Q: The target is the ABM domain-containing protein from an unclassified Synechococcus.
Target sequence: MQASSLNEQQILVIASMKIKFAEQERSDFYRVTNTLIQKTIMIENPIQYTCCENINDPTDFTWNETWPSKSALDKHFSSDHVQEWLRWVQPSLIEPIKAIFVETTKTTAL
Starting binder sequence: DLVRFELLSPNVYELTFFSADHLELFADFYRRLRSAMDRVAGGSSPEARRRAYQRAVDEFNREVRAQ

Predicted complex (target, then binder):
């Protein structure tokens, strides 16, 4: 029984990023972004961490993340692998980043 | 403004990040927001939470503009 964990809020993040780059750069995006995802999973063990491309709009990417606490999410944003990725993708962003945050005590992993 | 905040429901909020040039500040921003959330008293109303979050966002935007 994990009574202390019953008070901790899990955080769901749904982030929309619009990214446009030259055709030859798309495969680099997939490779570099998959590296970020694998490091995140290995080092930080999030509940859910995926990036999805909209099949109807190839510039439209959605991040779906679930973290066990706000502190875990804070550490994720501060990590070298996230900061390096943000710096790398930044020149290709064509719209403001929008992110919805849901504070909850219960989630279903995908 | 660098960041816009909107409370959508008591436990759901949206952040909009307008400047790609300031993405390195994202972690600092979120840490400040989390601290503001942690300081809100247990049982606080959704409006008290909204005000605390909005203050953190406003302070961050003000500091970035002053640089």
């Amino acid at each position: 029984m994990q009574a202390s964990s019953l008070n901790e809020q899990q955080i769901l993040v749904i982030a929309s990023m619009k990214i446009k780059f030259a055709e030859q750069e798309r495969s680099d995006f997939y490779r570099v972004t998959n590296t970020l995802i694998q490091k995140t999973i290995m080092i930080e063990n999030p509940i859910q961490y995926t990036c999805c491309e909209n099949i109807n709009d190839p510039t439209d990417f959605t991040w779906n993340e679930t973290w066990p606490s706000k502190s875990a999410l804070d550490k994720h944003f501060s990590s070298d692998h996230v900061q390096e990725w943000l710096r790398w993708v930044q020149p290709s962003l064509i719209e403001p980043i929008k992110a919805i945050f849901v504070e909850t005590t219960k989630t279903t992993a995908l | 403004d660098l960041v816009r905040f909107e409370l959508l429901s008591p436990n759901v909020y949206e952040l909009t990040f307008f400047s790609a040039d300031h993405l390195e500040l994202f972690a600092d921003f979120y840490r400040r927001l989390r601290s503001a959330m942690d300081r809100v008293a247990g049982g606080s109303s959704p409006e008290a939470r909204r005000r605390a979050y909005q203050r953190a966002v406003d302070e961050f935007n003000r500091e970035v503009r002053a640089q």
The structures and the effects of the edits were all computed, the effects from modelled interfaces, and nothing here was measured by experiment. The first mutant carries R to P at position 31, in the binder's first helix, where R31 lies against the target's D74. Is it predicted to bind more strongly or more weakly?

A: Weaker, by prediction, so the parent sequence stays as it is. P31 still touches the target's D74, but the positive charge that suited this acidic residue is gone. Proline also tends to disrupt a helix, which probably adds to the loss.

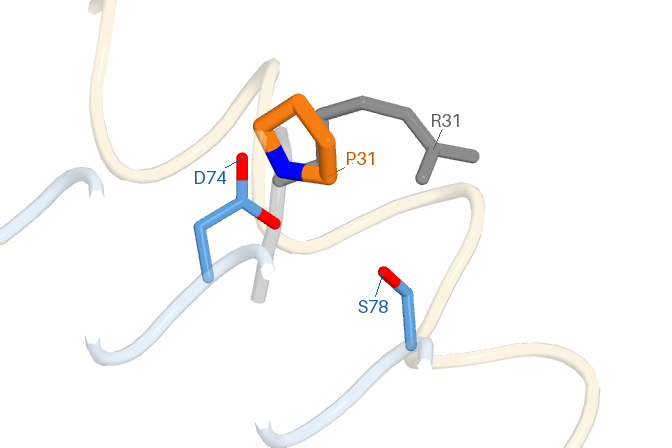
Close-up of R31P with the target's D74 and S78; the old side chain is gray, the new one orange and the target's residues blue. Only one of the repeated predictions is pictured each time, with dashes for its possible hydrogen bonds; the text follows the consensus of the predictions, so the two can differ.

Q: Next, L to G at position 15, in the binder's second strand. L15 pairs backbone to backbone with the target's A99 and rests its side chain on the target's F101. Is the L15G variant an improvement over the parent sequence for predicted binding?

A: No, it's a large step backward in the predictions, and L15 stays. The backbone pairing with A99 survives, but the contact with F101 disappears and the whole modelled pose shifts. Glycine has no side chain to cover the target's aromatic ring, which is the likely reason.

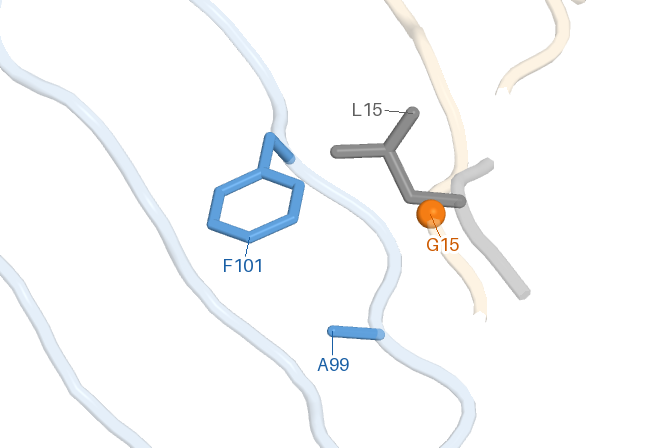
Close-up of L15G with the target's A99 and F101.

Q: Now two edits together: F to L at position 17 and M to E at position 37. F17, in the second strand, pairs with the backbone of the target's I97 and covers its side chain. M37, in the first helix, lies against the target's K70. Categorise the pair by predicted affinity: enhancing, reducing or neutral?

A: Affinity-reducing, as modelled, and neither edit is kept. L17 keeps both contacts with I97. E37 forms a salt bridge with the target's K70 but also comes near the target's E103, and that repulsion may offset the attraction. Since the edits came together, the loss can't be assigned to either one.

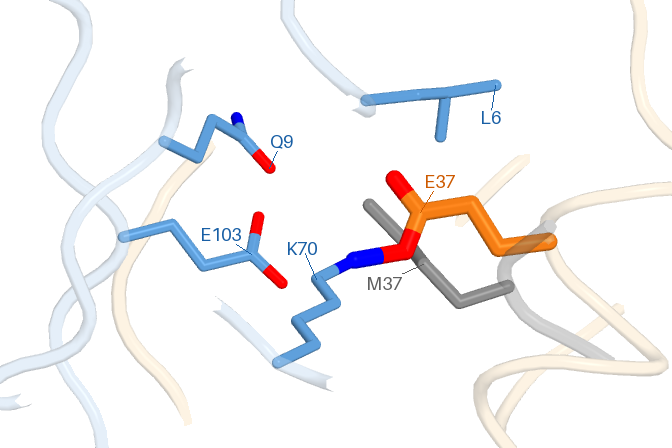
Close-up of M37E with the target's L6, Q9, K70 and E103.

Q: Take position 37 alone, then, with M to Y. The parent sequence has M37 against the target's K70. Is the mutant expected to be weaker or stronger?

A: Weaker, according to the predictions, so M37 remains. Y37 touches the same lysine, and no other contact is recorded as changing. The contacts therefore don't explain the result.

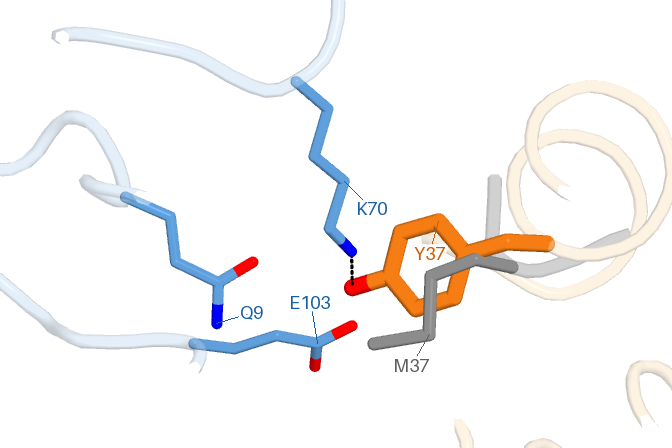
Close-up of M37Y with the target's Q9, K70 and E103.

Q: Another pair: Y to L at position 13 and L to V at position 23. Y13, in the second strand, pairs with the backbone of the target's F101 and lays its ring over F101 and E103. L23, early in the first helix, touches the target's L86 and Q90. Is this double mutant predicted to improve on the parent sequence?

A: No, it's predicted to be a large step backward, and both edits are dropped. L13 keeps only the backbone pairing with F101, and V23 keeps L86 but loses Q90. Nearby, the binder's A27 and R31 lose contacts with the target's F77 and D74. Both new side chains are smaller, so lost coverage is a fair inference, but the pair can't show which edit costs more.

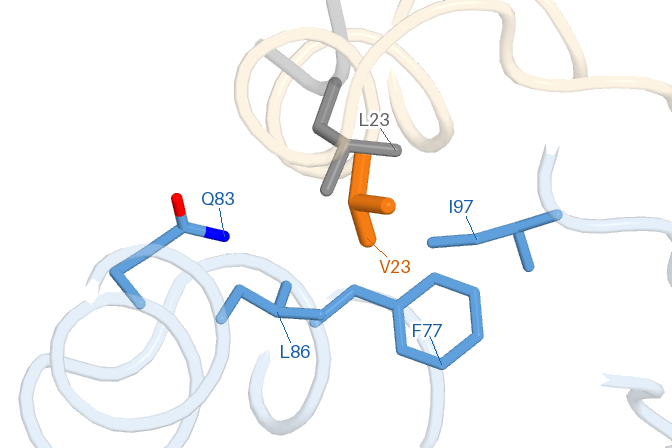
Close-up of L23V with the target's F77, Q83, L86 and I97, the old binder laid onto the new pose.

Q: Next come D to W at position 21 and R to K at position 31. D21, in the loop before the first helix, hydrogen-bonds to the target's Q90, and R31 lies against the target's D74. Is the predicted effect affinity-enhancing, affinity-reducing or affinity-neutral?

A: Affinity-reducing, by prediction, and the parent sequence is unchanged. W21 loses the hydrogen bond and only grazes Q90, while K31 has just a loose hold on the target's D74 and S78. Swapping a polar partner of Q90 for a bulky aromatic one may contribute, but the two edits aren't separated.

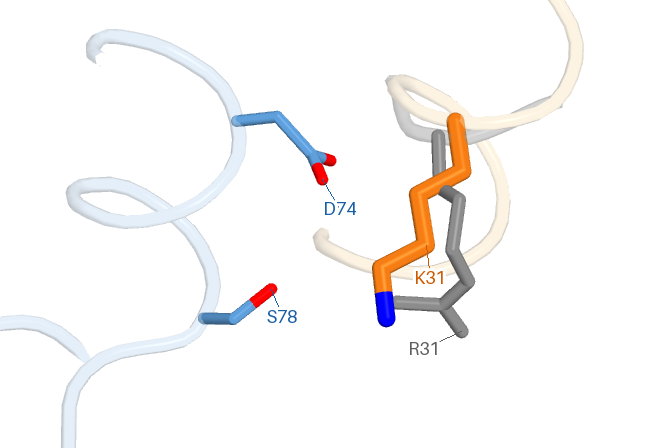
Close-up of R31K with the target's D74 and S78.

Q: In the same loop, A to Q at position 20. The small A20 sits against the target's Q90. Is the mutant predicted to be weaker, stronger or neither?

A: Neither: it's predicted to be about level, and A20 stays. Q20 reaches further, touching the target's Q90 and L93, and its side chain hydrogen-bonds to the backbone of E95. Those extra contacts bring no predicted gain, and the model doesn't show why.

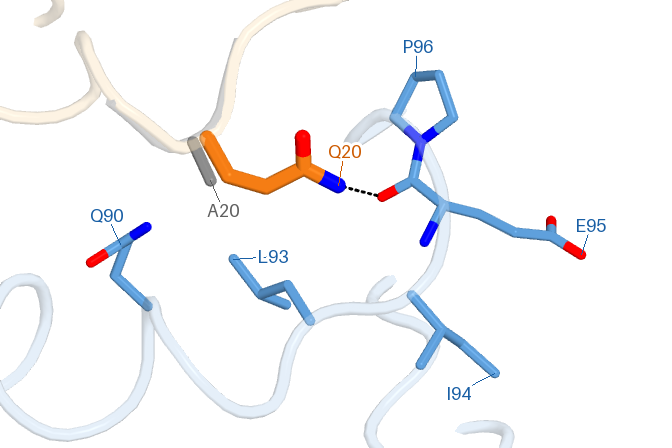
Close-up of A20Q with the target's Q90, L93, I94, E95 and P96.

Q: Position 13 by itself now, Y to Q. Y13 pairs with the backbone of the target's F101 and covers F101 and E103 with its ring. Does this edit improve predicted binding over the parent sequence?

A: No, the predictions make it a large step backward, and Y13 is retained. Q13 keeps the backbone pairing, but its side chain covers neither F101 nor E103. Losing an aromatic ring beside the target's F101 is the probable cause, because glutamine is polar and has no ring to replace it.

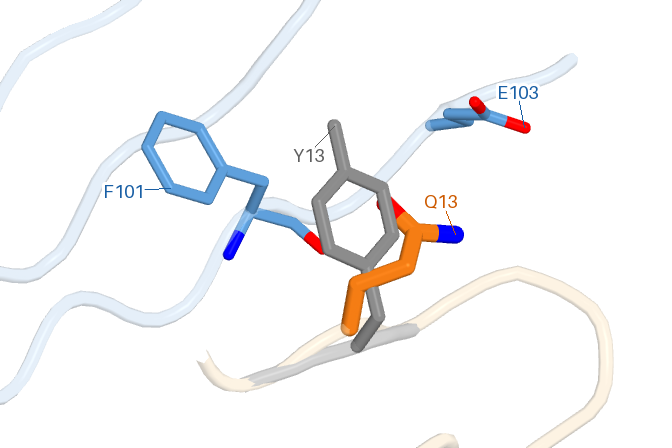
Close-up of Y13Q with the target's F101 and E103.

Q: Back to position 15, this time L to I. L15 pairs with the backbone of the target's A99 and rests on F101. How would you categorise the edit's predicted effect on affinity?

A: Affinity-enhancing, as predicted, so I15 is carried forward into the parent sequence. I15 makes the same two contacts as L15. Elsewhere, the binder's Y30 gains contact with the target's F101, while Y53 loses its hydrogen bond to E103. Isoleucine branches close to the backbone, a shape that generally suits strands, and that may be the benefit.

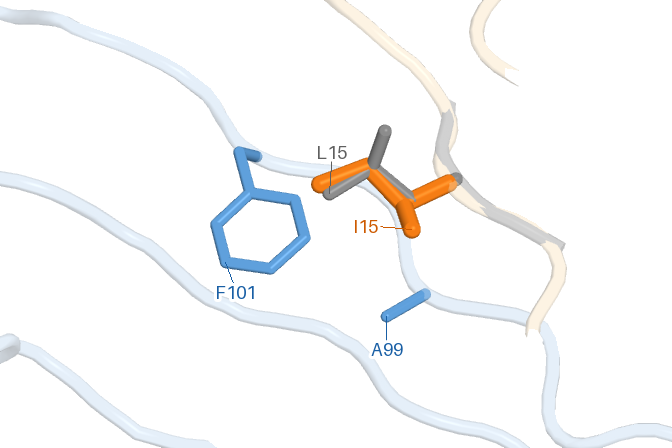
Close-up of L15I with the target's A99 and F101.

Q: With I15 in place, the next edit is E to I at position 14, also in the second strand. E14 lies against the target's I100. Is the mutant expected to be stronger or weaker?

A: Neither, by prediction, and E14 stays. I14 touches the target's K98 as well as I100, and the backbone of the binder's A20 gains a hydrogen bond to E95. Against that, the side chain of the binder's N11 loses its hydrogen bond to the backbone of E103, and L23 loses Q90. These gains and losses may roughly cancel.

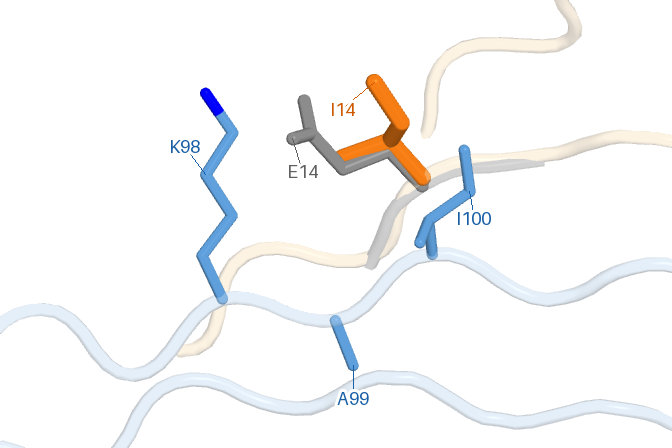
Close-up of E14I with the target's K98, A99 and I100.

Q: Two edits again: Y to E at position 13 and A to L at position 27. Y13 pairs with the target's F101 and covers F101 and E103. A27, in the first helix, fits against the target's F77 and S78. Is the pair a predicted improvement over the parent sequence?

A: No, it's a large predicted step backward, and neither edit is kept. The model doesn't settle on a reliable placement for this mutant, so its new contacts can't be read. E13 would put a negative charge where the tyrosine met the target's E103, a plausible source of repulsion, but the share due to A27L is unknown.

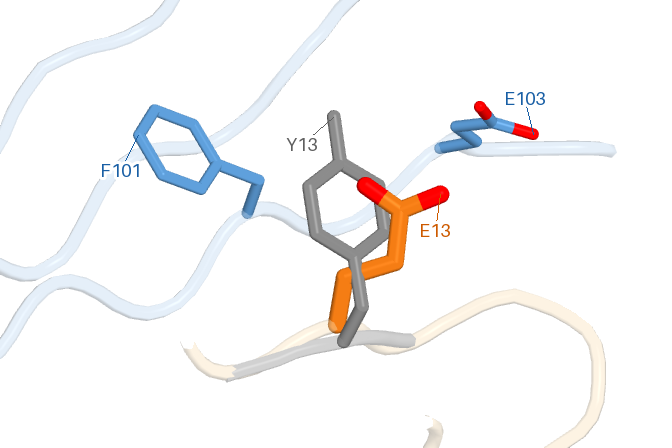
Close-up of Y13E with the target's F101 and E103.

Q: Now I to V at position 15, together with R to I at position 34. I15 pairs with the target's A99 and rests on F101. R34, in the first helix, touches the target's K70, S71 and D74 and forms a salt bridge with D74. Is the predicted effect enhancing, reducing or neutral?

A: Affinity-enhancing, in the predictions, and both edits are carried forward. V15 keeps the contacts of I15. I34 still touches K70 and D74 but gives up the salt bridge and S71. The backbones of the binder's A20 and E24 gain hydrogen bonds to the target's E95 and Q83. Valine also branches near the backbone, so it should suit the strand, but the gain belongs to the pair.

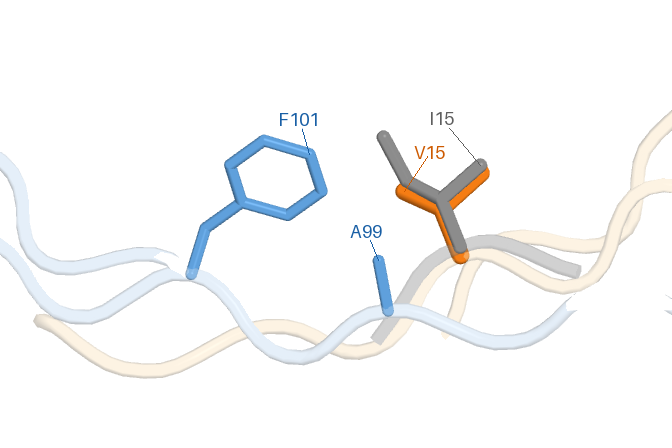
Close-up of I15V with the target's A99 and F101.

Q: From this new parent sequence, T to L at position 16, in the second strand. T16 touches the target's P96 and K98. Is the mutant predicted to be weaker or stronger?

A: Weaker, by prediction, so T16 stays. L16 keeps K98 but loses P96. The neighbouring E14 of the binder gains a salt bridge with K98, yet that doesn't rescue the mutant. A larger, wholly apolar side chain is probably a poorer match for a charged lysine.

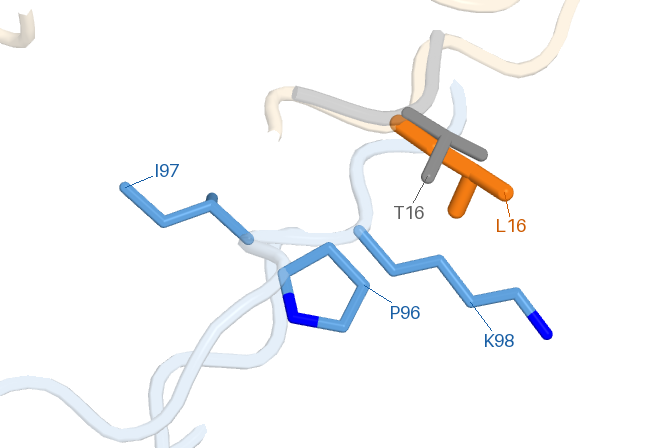
Close-up of T16L with the target's P96, I97 and K98.

Q: Next, Y to V at position 30, in the middle of the first helix. Y30 touches the target's L73, D74, F77 and F101. Would this edit be a predicted improvement?

A: No, it's predicted to be a large step backward, and Y30 is kept. V30 still meets F77 and F101 but loses L73 and D74. Valine is much smaller and has no ring, so it probably can't span the same patch.

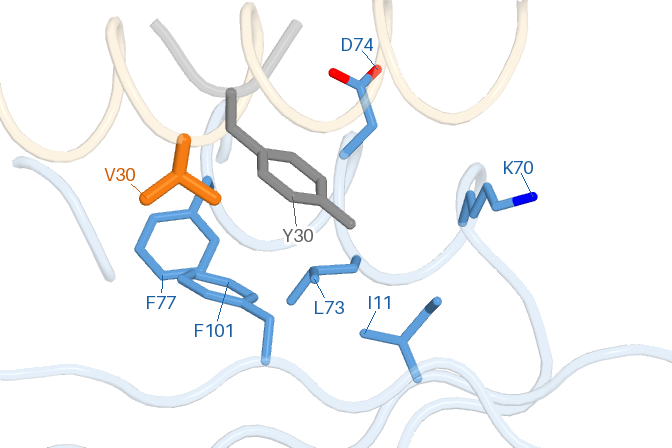
Close-up of Y30V with the target's I11, K70, L73, D74, F77 and F101.

Q: On the same helix, F to Y at position 26. F26 sits against the target's F77 and F101. Which category does the prediction give?

A: Affinity-reducing, as modelled, and F26 remains. Y26 holds no lasting contact with the target, although the binder's L23 gains Q90 and L93. The edit adds a polar hydroxyl where the phenylalanine met two aromatic residues, which may be what disfavors it.

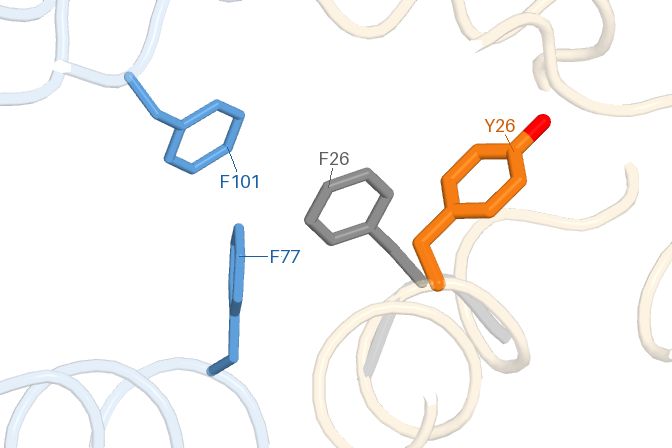
Close-up of F26Y with the target's F77 and F101.

Q: Two more together: T to W at position 16 and M to K at position 37. T16 touches the target's P96 and K98, and M37 lies against K70. Is the double mutant expected to be stronger or weaker?

A: Much weaker, by prediction, and both edits are dropped. W16 still reaches P96 and K98, but K37 makes no lasting contact, and the backbone of the binder's A20 loses its hydrogen bond to E95. K37 carries the same charge as the target's K70, so repulsion is a reasonable guess, though the bulky W16 may matter too.

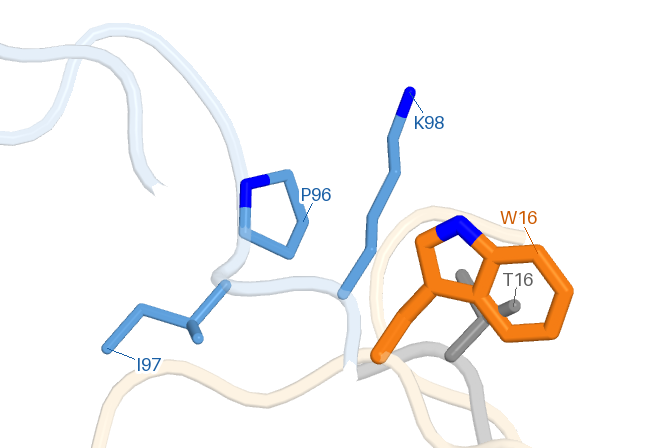
Close-up of T16W with the target's P96, I97 and K98.

Q: Which sequence is the overall best, then?

A: The one carrying V15 and I34, which is predicted to bind better than the starting design.
Best binder sequence: DLVRFELLSPNVYEVTFFSADHLELFADFYRRLISAMDRVAGGSSPEARRRAYQRAVDEFNREVRAQ

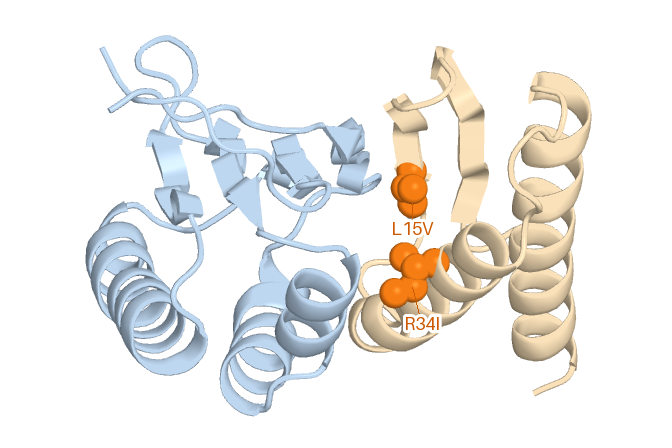
The whole final complex, with the target pale blue, the binder pale orange and the side chains that differ from the start shown as orange spheres.

Q: What does this target want from a binder?

A: The predictions favor a strand that pairs with the target's edge from I97 to E103, backed by a helix over F77 and its neighbours.

On the strand, position 13 wants tyrosine over F101 and E103: glutamine alone is predicted to be far worse, and leucine and glutamate fare badly in pairs. Position 15 wants an apolar side chain branched near the backbone. Isoleucine is favored over leucine, valine does well alongside R34I, and glycine should be avoided. Position 16 favors threonine over leucine, and tryptophan did badly in a pair. Position 14 tolerates glutamate or isoleucine.

On the helix, position 26 wants phenylalanine, without tyrosine's hydroxyl, and position 30 wants a broad aromatic such as tyrosine rather than valine. Position 31 favors arginine near D74. Proline is disfavored there, while lysine was tried only with D21W. Position 34 accepts isoleucine, at least alongside V15. At position 37, methionine is favored over tyrosine, and either charge did poorly in pairs.

In the loop, position 20 takes alanine or glutamine equally well. The evidence at positions 17, 21, 23 and 27 comes only from paired edits, so keeping F17, D21, L23 and A27 is the cautious choice.

Above all, the predictions advise against stripping side chains from the surface around F101. They also show that added contacts, as with A20Q, don't guarantee a better predicted binder.